Q: The target is an I78 family peptidase inhibitor from Novosphingobium, possibly a single domain of it.

Target sequence: MSGADIARPPASPAATATATAARDTCNMRQARRFTGVVYNAQVGEDLARAILHHRIRLIRPGSVITQDLRPDRINLILNDAGKIMTIRCG

Starting antibody Fv: VH: EVQLVESGGGLVQPGGSLRLSCAASGYTFKKSIINWVRQAPGKGLEWVGRILVSNGQTQYSGKFKGRFTISADTSKNTAYLQMNSLRAEDTAVYYCARSDVLSLGGLPVWGQGTLVTVSS VL: DIQMTQSPSSLSASVGDRVTITCRSSQSILDDKGANFLEWYQQKPGKAPKLLIYKASNLQSGVPSRFSGSGSGTDFTLTISSLQPEDFATYYCFQNFSRSPTFGQGTKVEIK

In silico complex, binder last:
Amino acid sequence: MSGADIARPPASPAATATATAARDTCNMRQARRFTGVVYNAQVGEDLARAILHHRIRLIRPGSVITQDLRPDRINLILNDAGKIMTIRCG
Amino acid sequence: EVQLVESGGGLVQPGGSLRLSCAASGYTFKKSIINWVRQAPGKGLEWVGRILVSNGQTQYSGKFKGRFTISADTSKNTAYLQMNSLRAEDTAVYYCARSDVLSLGGLPVWGQGTLVTVSS
Amino acid sequence: DIQMTQSPSSLSASVGDRVTITCRSSQSILDDKGANFLEWYQQKPGKAPKLLIYKASNLQSGVPSRFSGSGSGTDFTLTISSLQPEDFATYYCFQNFSRSPTFGQGTKVEIK
């Protein structure tokens, strides 16, 4: 490919940290350890404390959900036993 | 008995930088969420950002476009707001406020505020 | 961002009156467990804000019982059941539901 590789200025540590935080729009990094946990009210409170927000949606088997995209929302995809199988922003 | 005291406000020219401090006493600082809130003269309250002191996580209002950075030093029980590329519209009283990590239930503790004036 | 809109911008009332202030959010701030992440703050001139109500209806410790909060989803109300002279202040609602919490623009209460 052509020399369109214009040298990017190195990101400052503060700018790099800010950009990294913005990419994780729902705080998935702090949520991932809840995968495999059976959801209950205490788990919900523990999750909110870990991610520092309350925009959390539970998706149960057979649920009809809106197709709106909320990058700052945590979706918890549960199995029939209420176990958290997948966590994603959206 | 829980107290927060802001300091570091003052007069600064446009384009300048300033670091505000929020000194905490009377509780376990490491278990805190420290928020920064500002209020321009005669205007309403505006949330700036916050830090979960235990692990350094930060969240910011997008309004500031990366110009502000929040940090904490647990050895000094102090949170900081680093403000860069200051503009006249950043003139405000800056407050810090604490919430309890365990409940995320409001901001019951506020400092007295420190005034930042951005003017030539 | 979730916009918070207060009404009215200002009001005048007499000591003893019942006062209501409304706050509307541009998106629901109700979680799946039925909690509304709406707070009310009082601010007097030259002072830091003071927390009155959290989670829409929980009275903060030390706040007089004449203050109450109600509402759910997008529509919320702060009520002062019998206005006192010390209640002259500006009142703000605040959502702490999202990663980017936001204040309403404020309601100034004047006592006449």

All structures and binding outcomes here are computed by a model rather than measured.

With each chain numbered sequentially, H: marking heavy, L: light and no prefix the target, what does H:L52K do?

A: This mutant is expected to be a much weaker binder, so the starting design remains the current lead. The CDR-H2 leucine rests against the target's own L52. With lysine, the model cannot place the antibody reliably, perhaps because a charge suits that hydrophobic contact poorly.

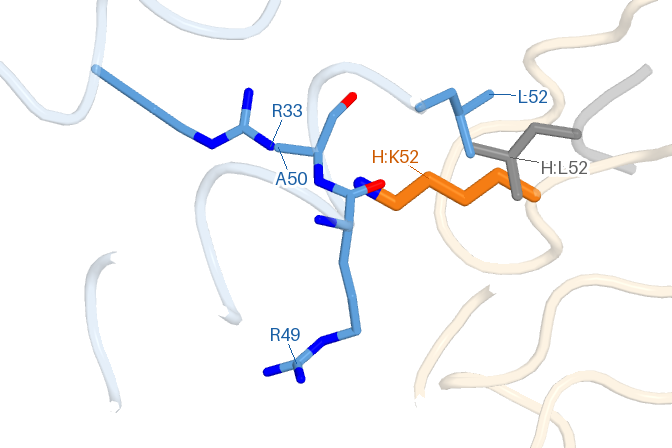
H:L52K near target R33, R49, A50 and L52, with the old side chain gray, the new one orange and the target blue. Each close-up shows one of several predicted models, with close polar atoms joined by dashes; the text counts only contacts that most of the models share.

Q: What about H:L102K/L:R99M?

A: A stronger binder is expected, and it becomes the current lead. In CDR-L3, arginine hydrogen-bonds to the D24 and T25 backbone, whereas methionine lies against C26 and N27, keeping contact with H53. CDR-H3 position 102 loses its backbone hydrogen bond to R49. Elsewhere, H:Q59 gains a bond to the I51 backbone and H:L104 leaves H54. Neither substitution can be credited alone.

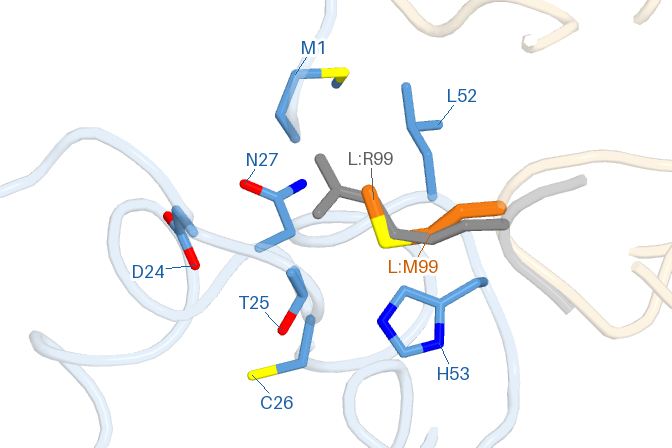
L:R99M with target D24 through N27, L52 and H53.

Q: How does H:R50F fare?

A: It is expected to bind much more weakly. Phenylalanine touches L52 but cannot replace this CDR-H2 arginine's hydrogen bond to the L52 backbone. H:I33 also loses L52, and the backbone bonds from H:Q57 to A50 and H:Q59 to I51 disappear. The arginine probably anchors this whole patch.

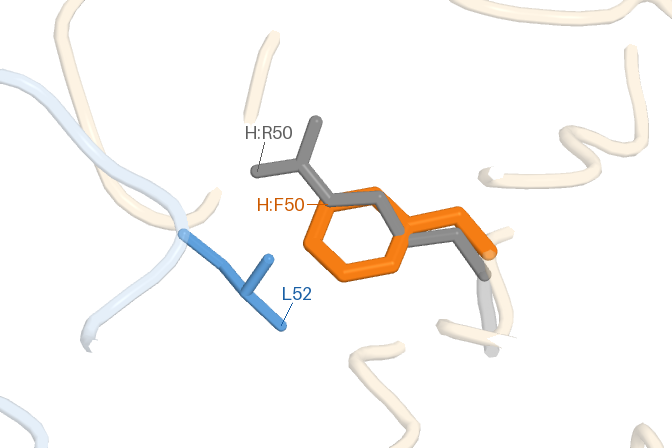
H:R50F beside target L52.

Q: And H:L104I/L:K33H?

A: Expected binding is about the same, so the current lead stays. In CDR-H3, isoleucine meets L52, H53 and H54, where leucine has no consistent partner. In CDR-L1, histidine contacts and hydrogen-bonds to Y39, which lysine only grazes. The added contacts bring no evident benefit.

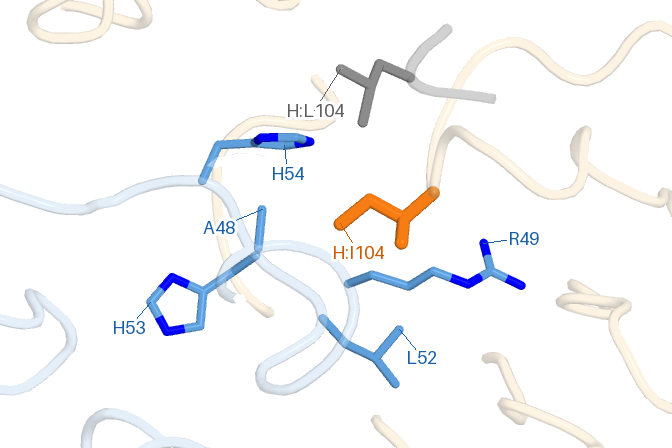
H:L104I with target A48, R49 and L52 through H54, the old binder overlaid on the new pose.

Q: What happens with H:Q59H/L:F97I?

A: The mutant should bind about as well as the current lead and is set aside. Histidine in CDR-H2 still touches L52 but gives up glutamine's bonds to the I51 and L52 backbone. Isoleucine in CDR-L3 preserves the main-chain bond with H54 and contact with H54 and R55. New R49 contacts from H:K31, H:I33 and H:D100 may offset the losses.

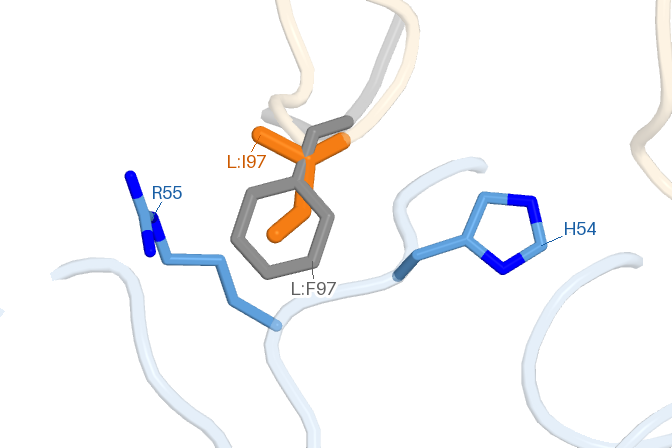
L:F97I against target H54 and R55.

Q: What does L:D32N/L:F97G do?

A: No real change in binding is expected, and the current lead stands. Glycine loses the ring's contacts with H54 and R55, yet the main-chain bond to H54 survives, suggesting the ring is dispensable. L:S28 and L:S98 pick up R55, while H:Q59 loses its L52 bond. In CDR-L1, asparagine bonds to Y39 and contacts I56, where aspartate only skims I56 and L58.

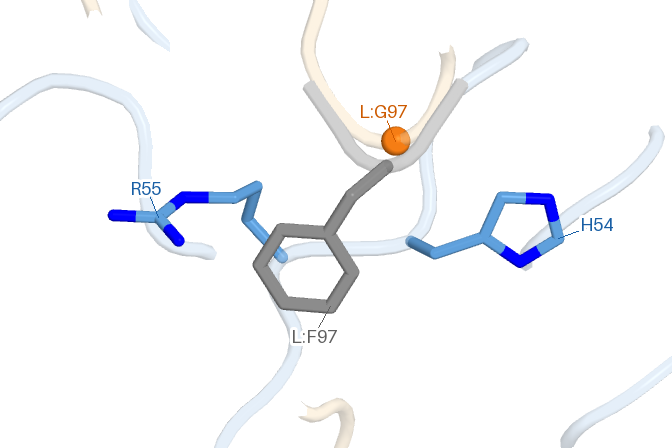
L:F97G beside target H54 and R55.

Q: How about H:P108D/L:L30I?

A: Predicted binding holds level, and neither substitution is kept. These CDR-H3 and CDR-L1 positions have no lasting target contact before or after. Elsewhere, H:L104 regains H54 while L:M99 loses N27.

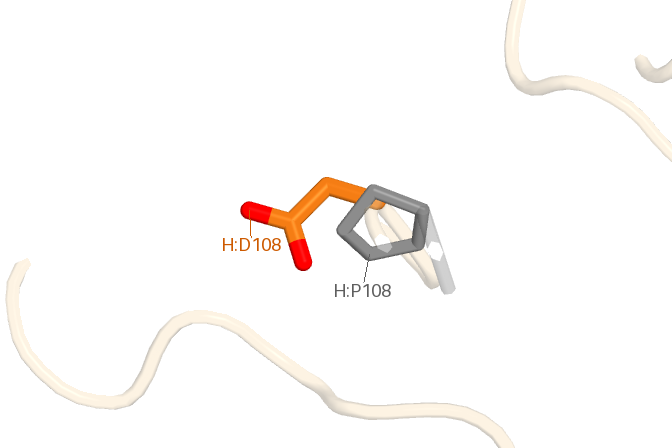
H:P108D, with no target residue close enough to draw.

Q: And H:K102R?

A: It is expected to be neither a stronger nor a weaker binder, so lysine stays. Both side chains are long and positively charged, and both merely brush R49.

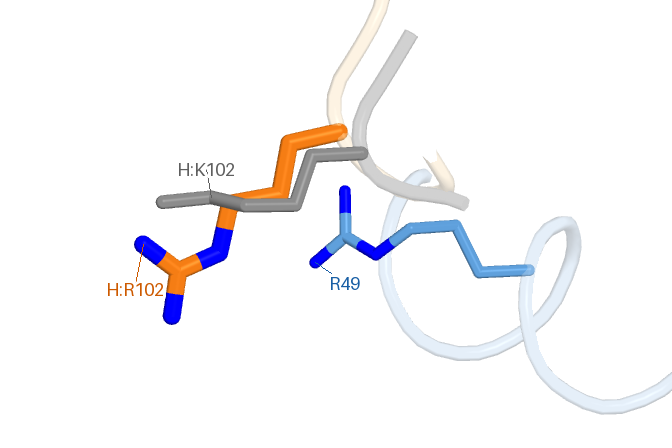
H:K102R near target R49.

Q: What comes of H:L104P/L:S98K?

A: A far weaker binder is expected, and the model finds no dependable arrangement for the complex. In the current lead, H:L104 has no stable contact and L:S98 only grazes L52, H53 and R55. Proline might distort CDR-H3, or lysine might be repelled by R55, but the two effects cannot be separated.

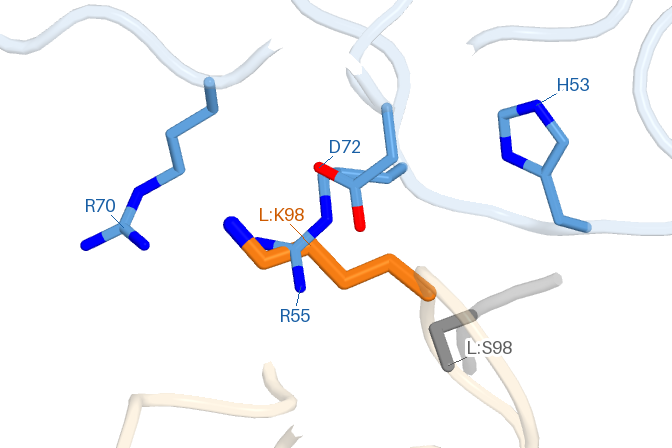
L:S98K overlaid on the current lead's pose, near target H53, R55, R70 and D72.

Q: What does H:Q57F do?

A: This one is expected to be a stronger binder and becomes the current lead. The CDR-H2 glutamine hydrogen-bonds to N27 and the A50 backbone while touching L52. Phenylalanine trades those bonds for a broad face against N27, Q30 and L52, and covering that surface is plausibly worth more. H:R50 also settles against L52 and L:M99 reaches D72, although H:Q59 loses its I51 bond.

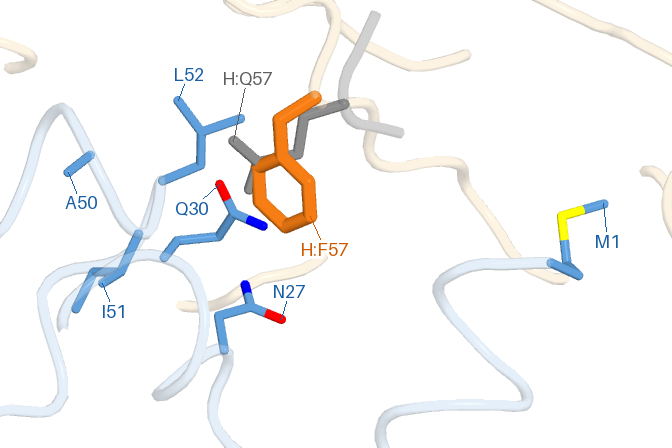
H:Q57F with target N27, Q30, A50, I51 and L52.

Q: And H:R50F/L:D32F?

A: Binding is expected to be much weaker. L:F32 exchanges aspartate's bond to the L58 backbone for contact with Y39, I56 and L58. H:F50 again forfeits the L52 backbone bond, while H:Q59 loses L52 and H:F57 loses Q30. Since H:R50F alone is so damaging in the earlier background, it is the likely cause.

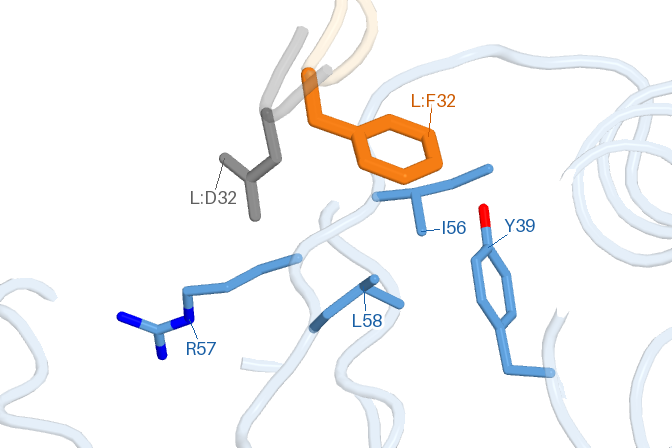
L:D32F among target Y39, I56, R57 and L58.

Q: How does L:K33W/L:M99R compare?

A: It is expected to match the current lead, which stays. Tryptophan spreads over Y39, I56 and L58, where lysine hardly reaches the target. Arginine restores the D24 and T25 backbone bonds and adds one to N27, but lacks methionine's D72 contact. H:I33 and H:L104 gain contacts, and L:D32 loses its L58 bond. These changes may simply cancel.

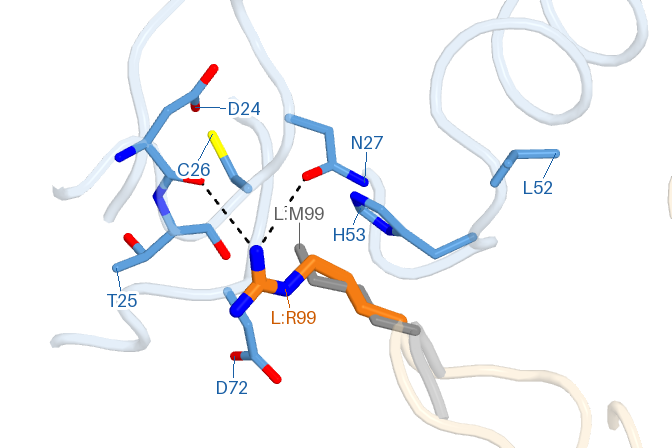
L:M99R with target D24 through N27, L52, H53 and D72.

Q: What about L:D31E/L:F97E?

A: The expectation is a weaker binder, which the contacts do not explain. CDR-L1 position 31 still grazes H54, and L:E97 keeps the main-chain bond and the contacts with H54 and R55. Since mutants with isoleucine or glycine at 97 hold level, partly burying a charge may be the cost, though L:D31E could contribute.

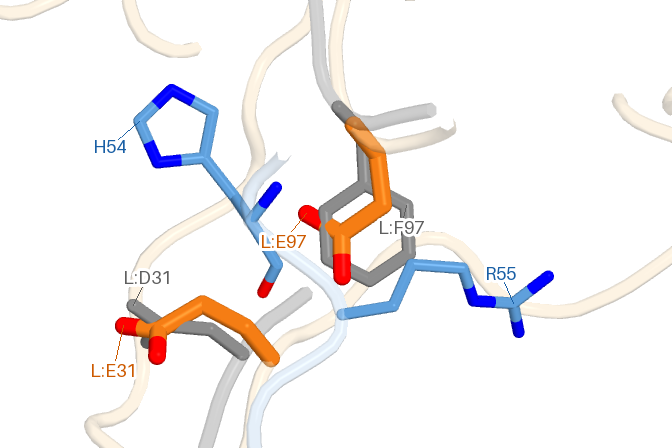
L:F97E and L:D31E near target H54 and R55.

Q: And H:Q59Y/H:L104S?

A: This mutant is expected to bind more weakly, and its pose shifts. Tyrosine loses glutamine's hydrogen bond and contact with L52, while serine, like the leucine it replaces, has no regular partner. H:L52 leaves target L52, and L:M99 moves onto it from C26 and D72. Tyrosine may be too bulky here, but the serine could also unsettle CDR-H3.

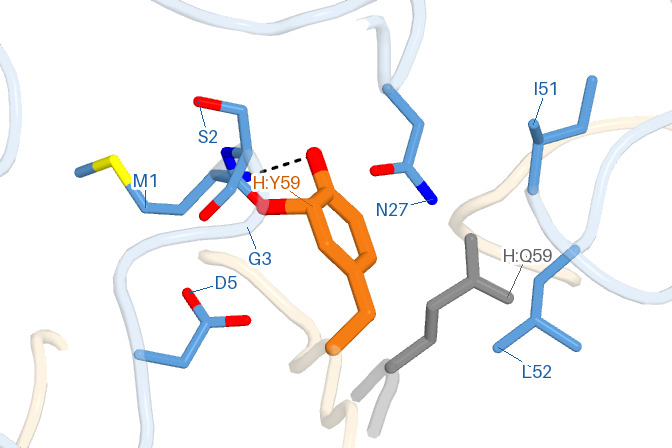
H:Q59Y with target N27, I51, L52 and residues near the target's N terminus.

Q: What does H:N55T change?

A: Expected binding hardly moves, and asparagine is retained. Either small polar residue at this CDR-H2 position only skims Q30. The L:D32 bond to L58 disappears at no apparent cost.

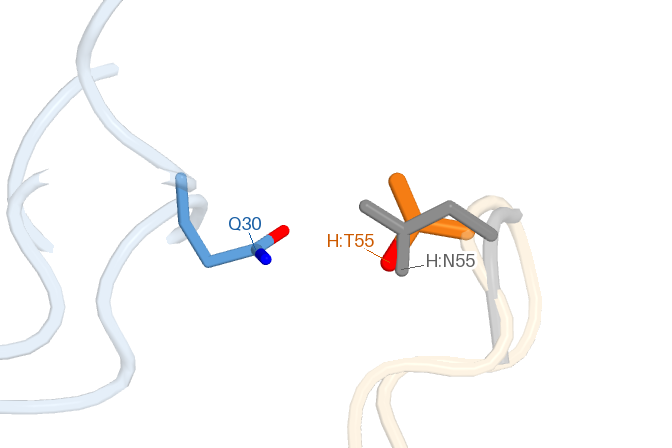
H:N55T near target Q30.

Q: What about H:K102L/L:M99R, which restores both starting residues?

A: It is expected to be an equally good binder, so the current lead is unchanged. Leucine brushes E45 and R49, and arginine bonds to the T25 backbone and touches N27 and H53, giving up C26 and D72. H:K31 gains a backbone bond to R49, and H:L104 meets L52 and H53. The earlier advantage of lysine and methionine apparently fades once H:F57 is present.

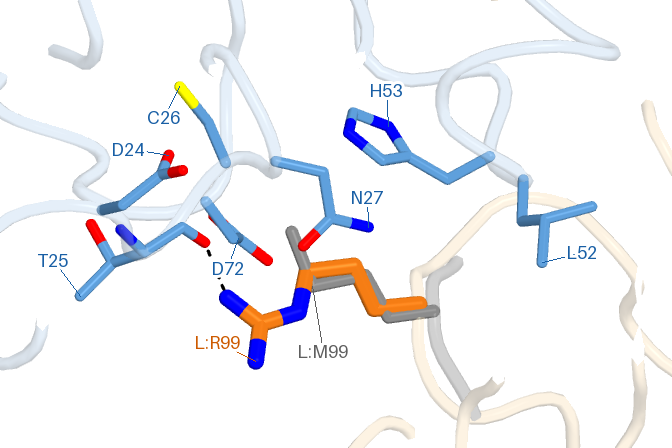
L:M99R beside target D24 through N27, L52, H53 and D72.

Q: How does H:I33W/H:F57T fare?

A: It is expected to be a much weaker binder, with no trustworthy pose. In the current lead, both H:I33 in CDR-H1 and H:F57 lie against L52. Tryptophan may crowd that site, while threonine probably covers less of N27, Q30 and L52. Either could be responsible.

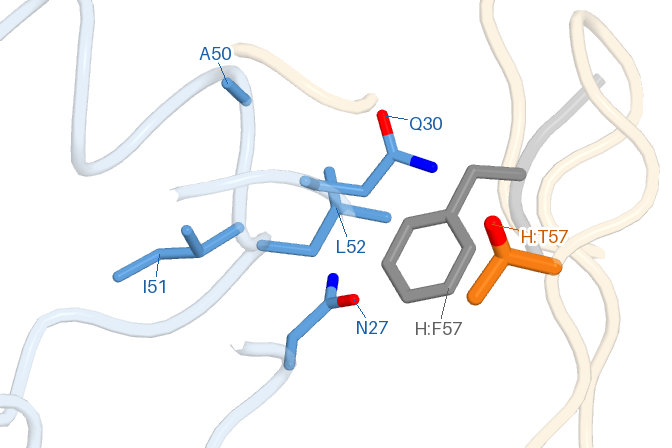
H:F57T with target N27, Q30, A50, I51 and L52.

Q: And H:D100N/L:K33E?

A: Stronger binding is expected, making this the current lead. In CDR-H3, aspartate only grazes R49, whereas asparagine bonds to it through its backbone. The backbones of H:K31 and H:S103 join in, and H:I33 contacts R49 too. L:E33 lies against L58, where lysine skims Y39, A41 and G44. H:L52 loses target L52, and L:M99 loses N27. A better fit around R49 may explain the gain, but neither substitution is tested alone.

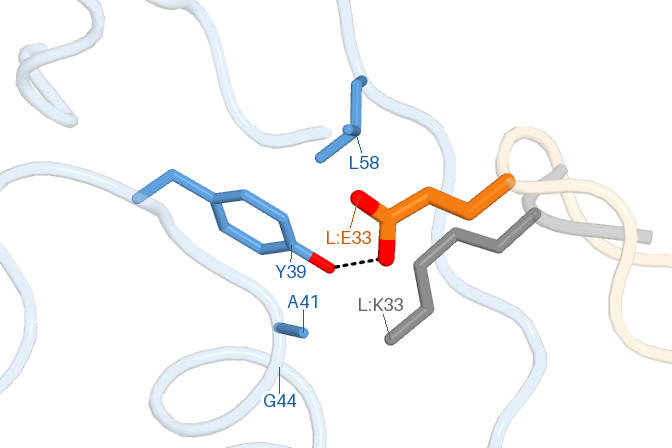
L:K33E with target Y39, A41, G44 and L58.

Q: Which design is best overall?

A: The current lead, carrying H:Q57F/H:D100N/H:L102K/L:K33E/L:R99M, is expected to be a much stronger binder than the start, with a confidently predicted interface.

Its sequence: VH: EVQLVESGGGLVQPGGSLRLSCAASGYTFKKSIINWVRQAPGKGLEWVGRILVSNGFTQYSGKFKGRFTISADTSKNTAYLQMNSLRAEDTAVYYCARSNVKSLGGLPVWGQGTLVTVSS VL: DIQMTQSPSSLSASVGDRVTITCRSSQSILDDEGANFLEWYQQKPGKAPKLLIYKASNLQSGVPSRFSGSGSGTDFTLTISSLQPEDFATYYCFQNFSMSPTFGQGTKVEIK

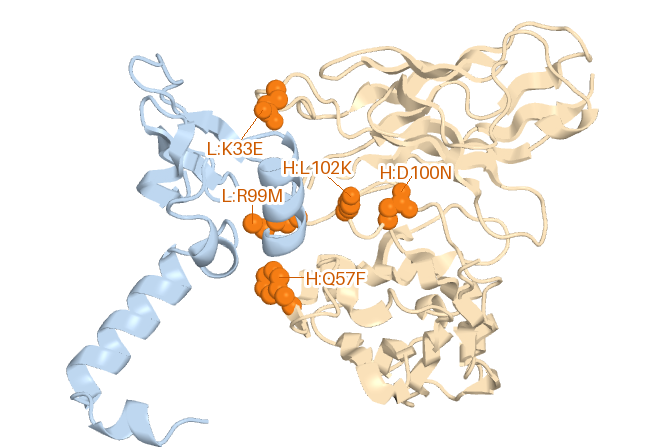
The final complex, with the target pale blue, the binder pale orange and the changed side chains as orange spheres.

Q: What does this target want from a binder?

A: The predictions favor a close fit around target L52. H:R50 and H:Q59 hydrogen-bond to its backbone, while hydrophobic H:I33 and H:L104 and aromatic H:F57 cover its side chain. The H:F57 ring, which also spans N27 and Q30, is the only gain traced to a single substitution.

Nearby, R49 is held by the backbones of H:K31, H:N100, H:V101 and H:S103, so loop shape probably matters there. On the light chain, position 97 bonds to H54 through its main chain and seems to accept uncharged residues of varied size. L:F37 contacts H54, polar L:Q27 bonds to R55, acidic L:D32 and L:E33 meet L58, and L:K55 forms a salt bridge with E45. Either methionine or arginine can serve at L:99, beside H53.

The predictions most clearly disfavor phenylalanine at H:50 and lysine at H:52. The pairs H:I33W/H:F57T and H:L104P/L:S98K, and less severely H:Q59Y/H:L104S and L:D31E/L:F97E, are also best avoided. Extra contacts around Y39 bring no predicted gain in these mutants, so the priority is to preserve the fit around L52 and R49.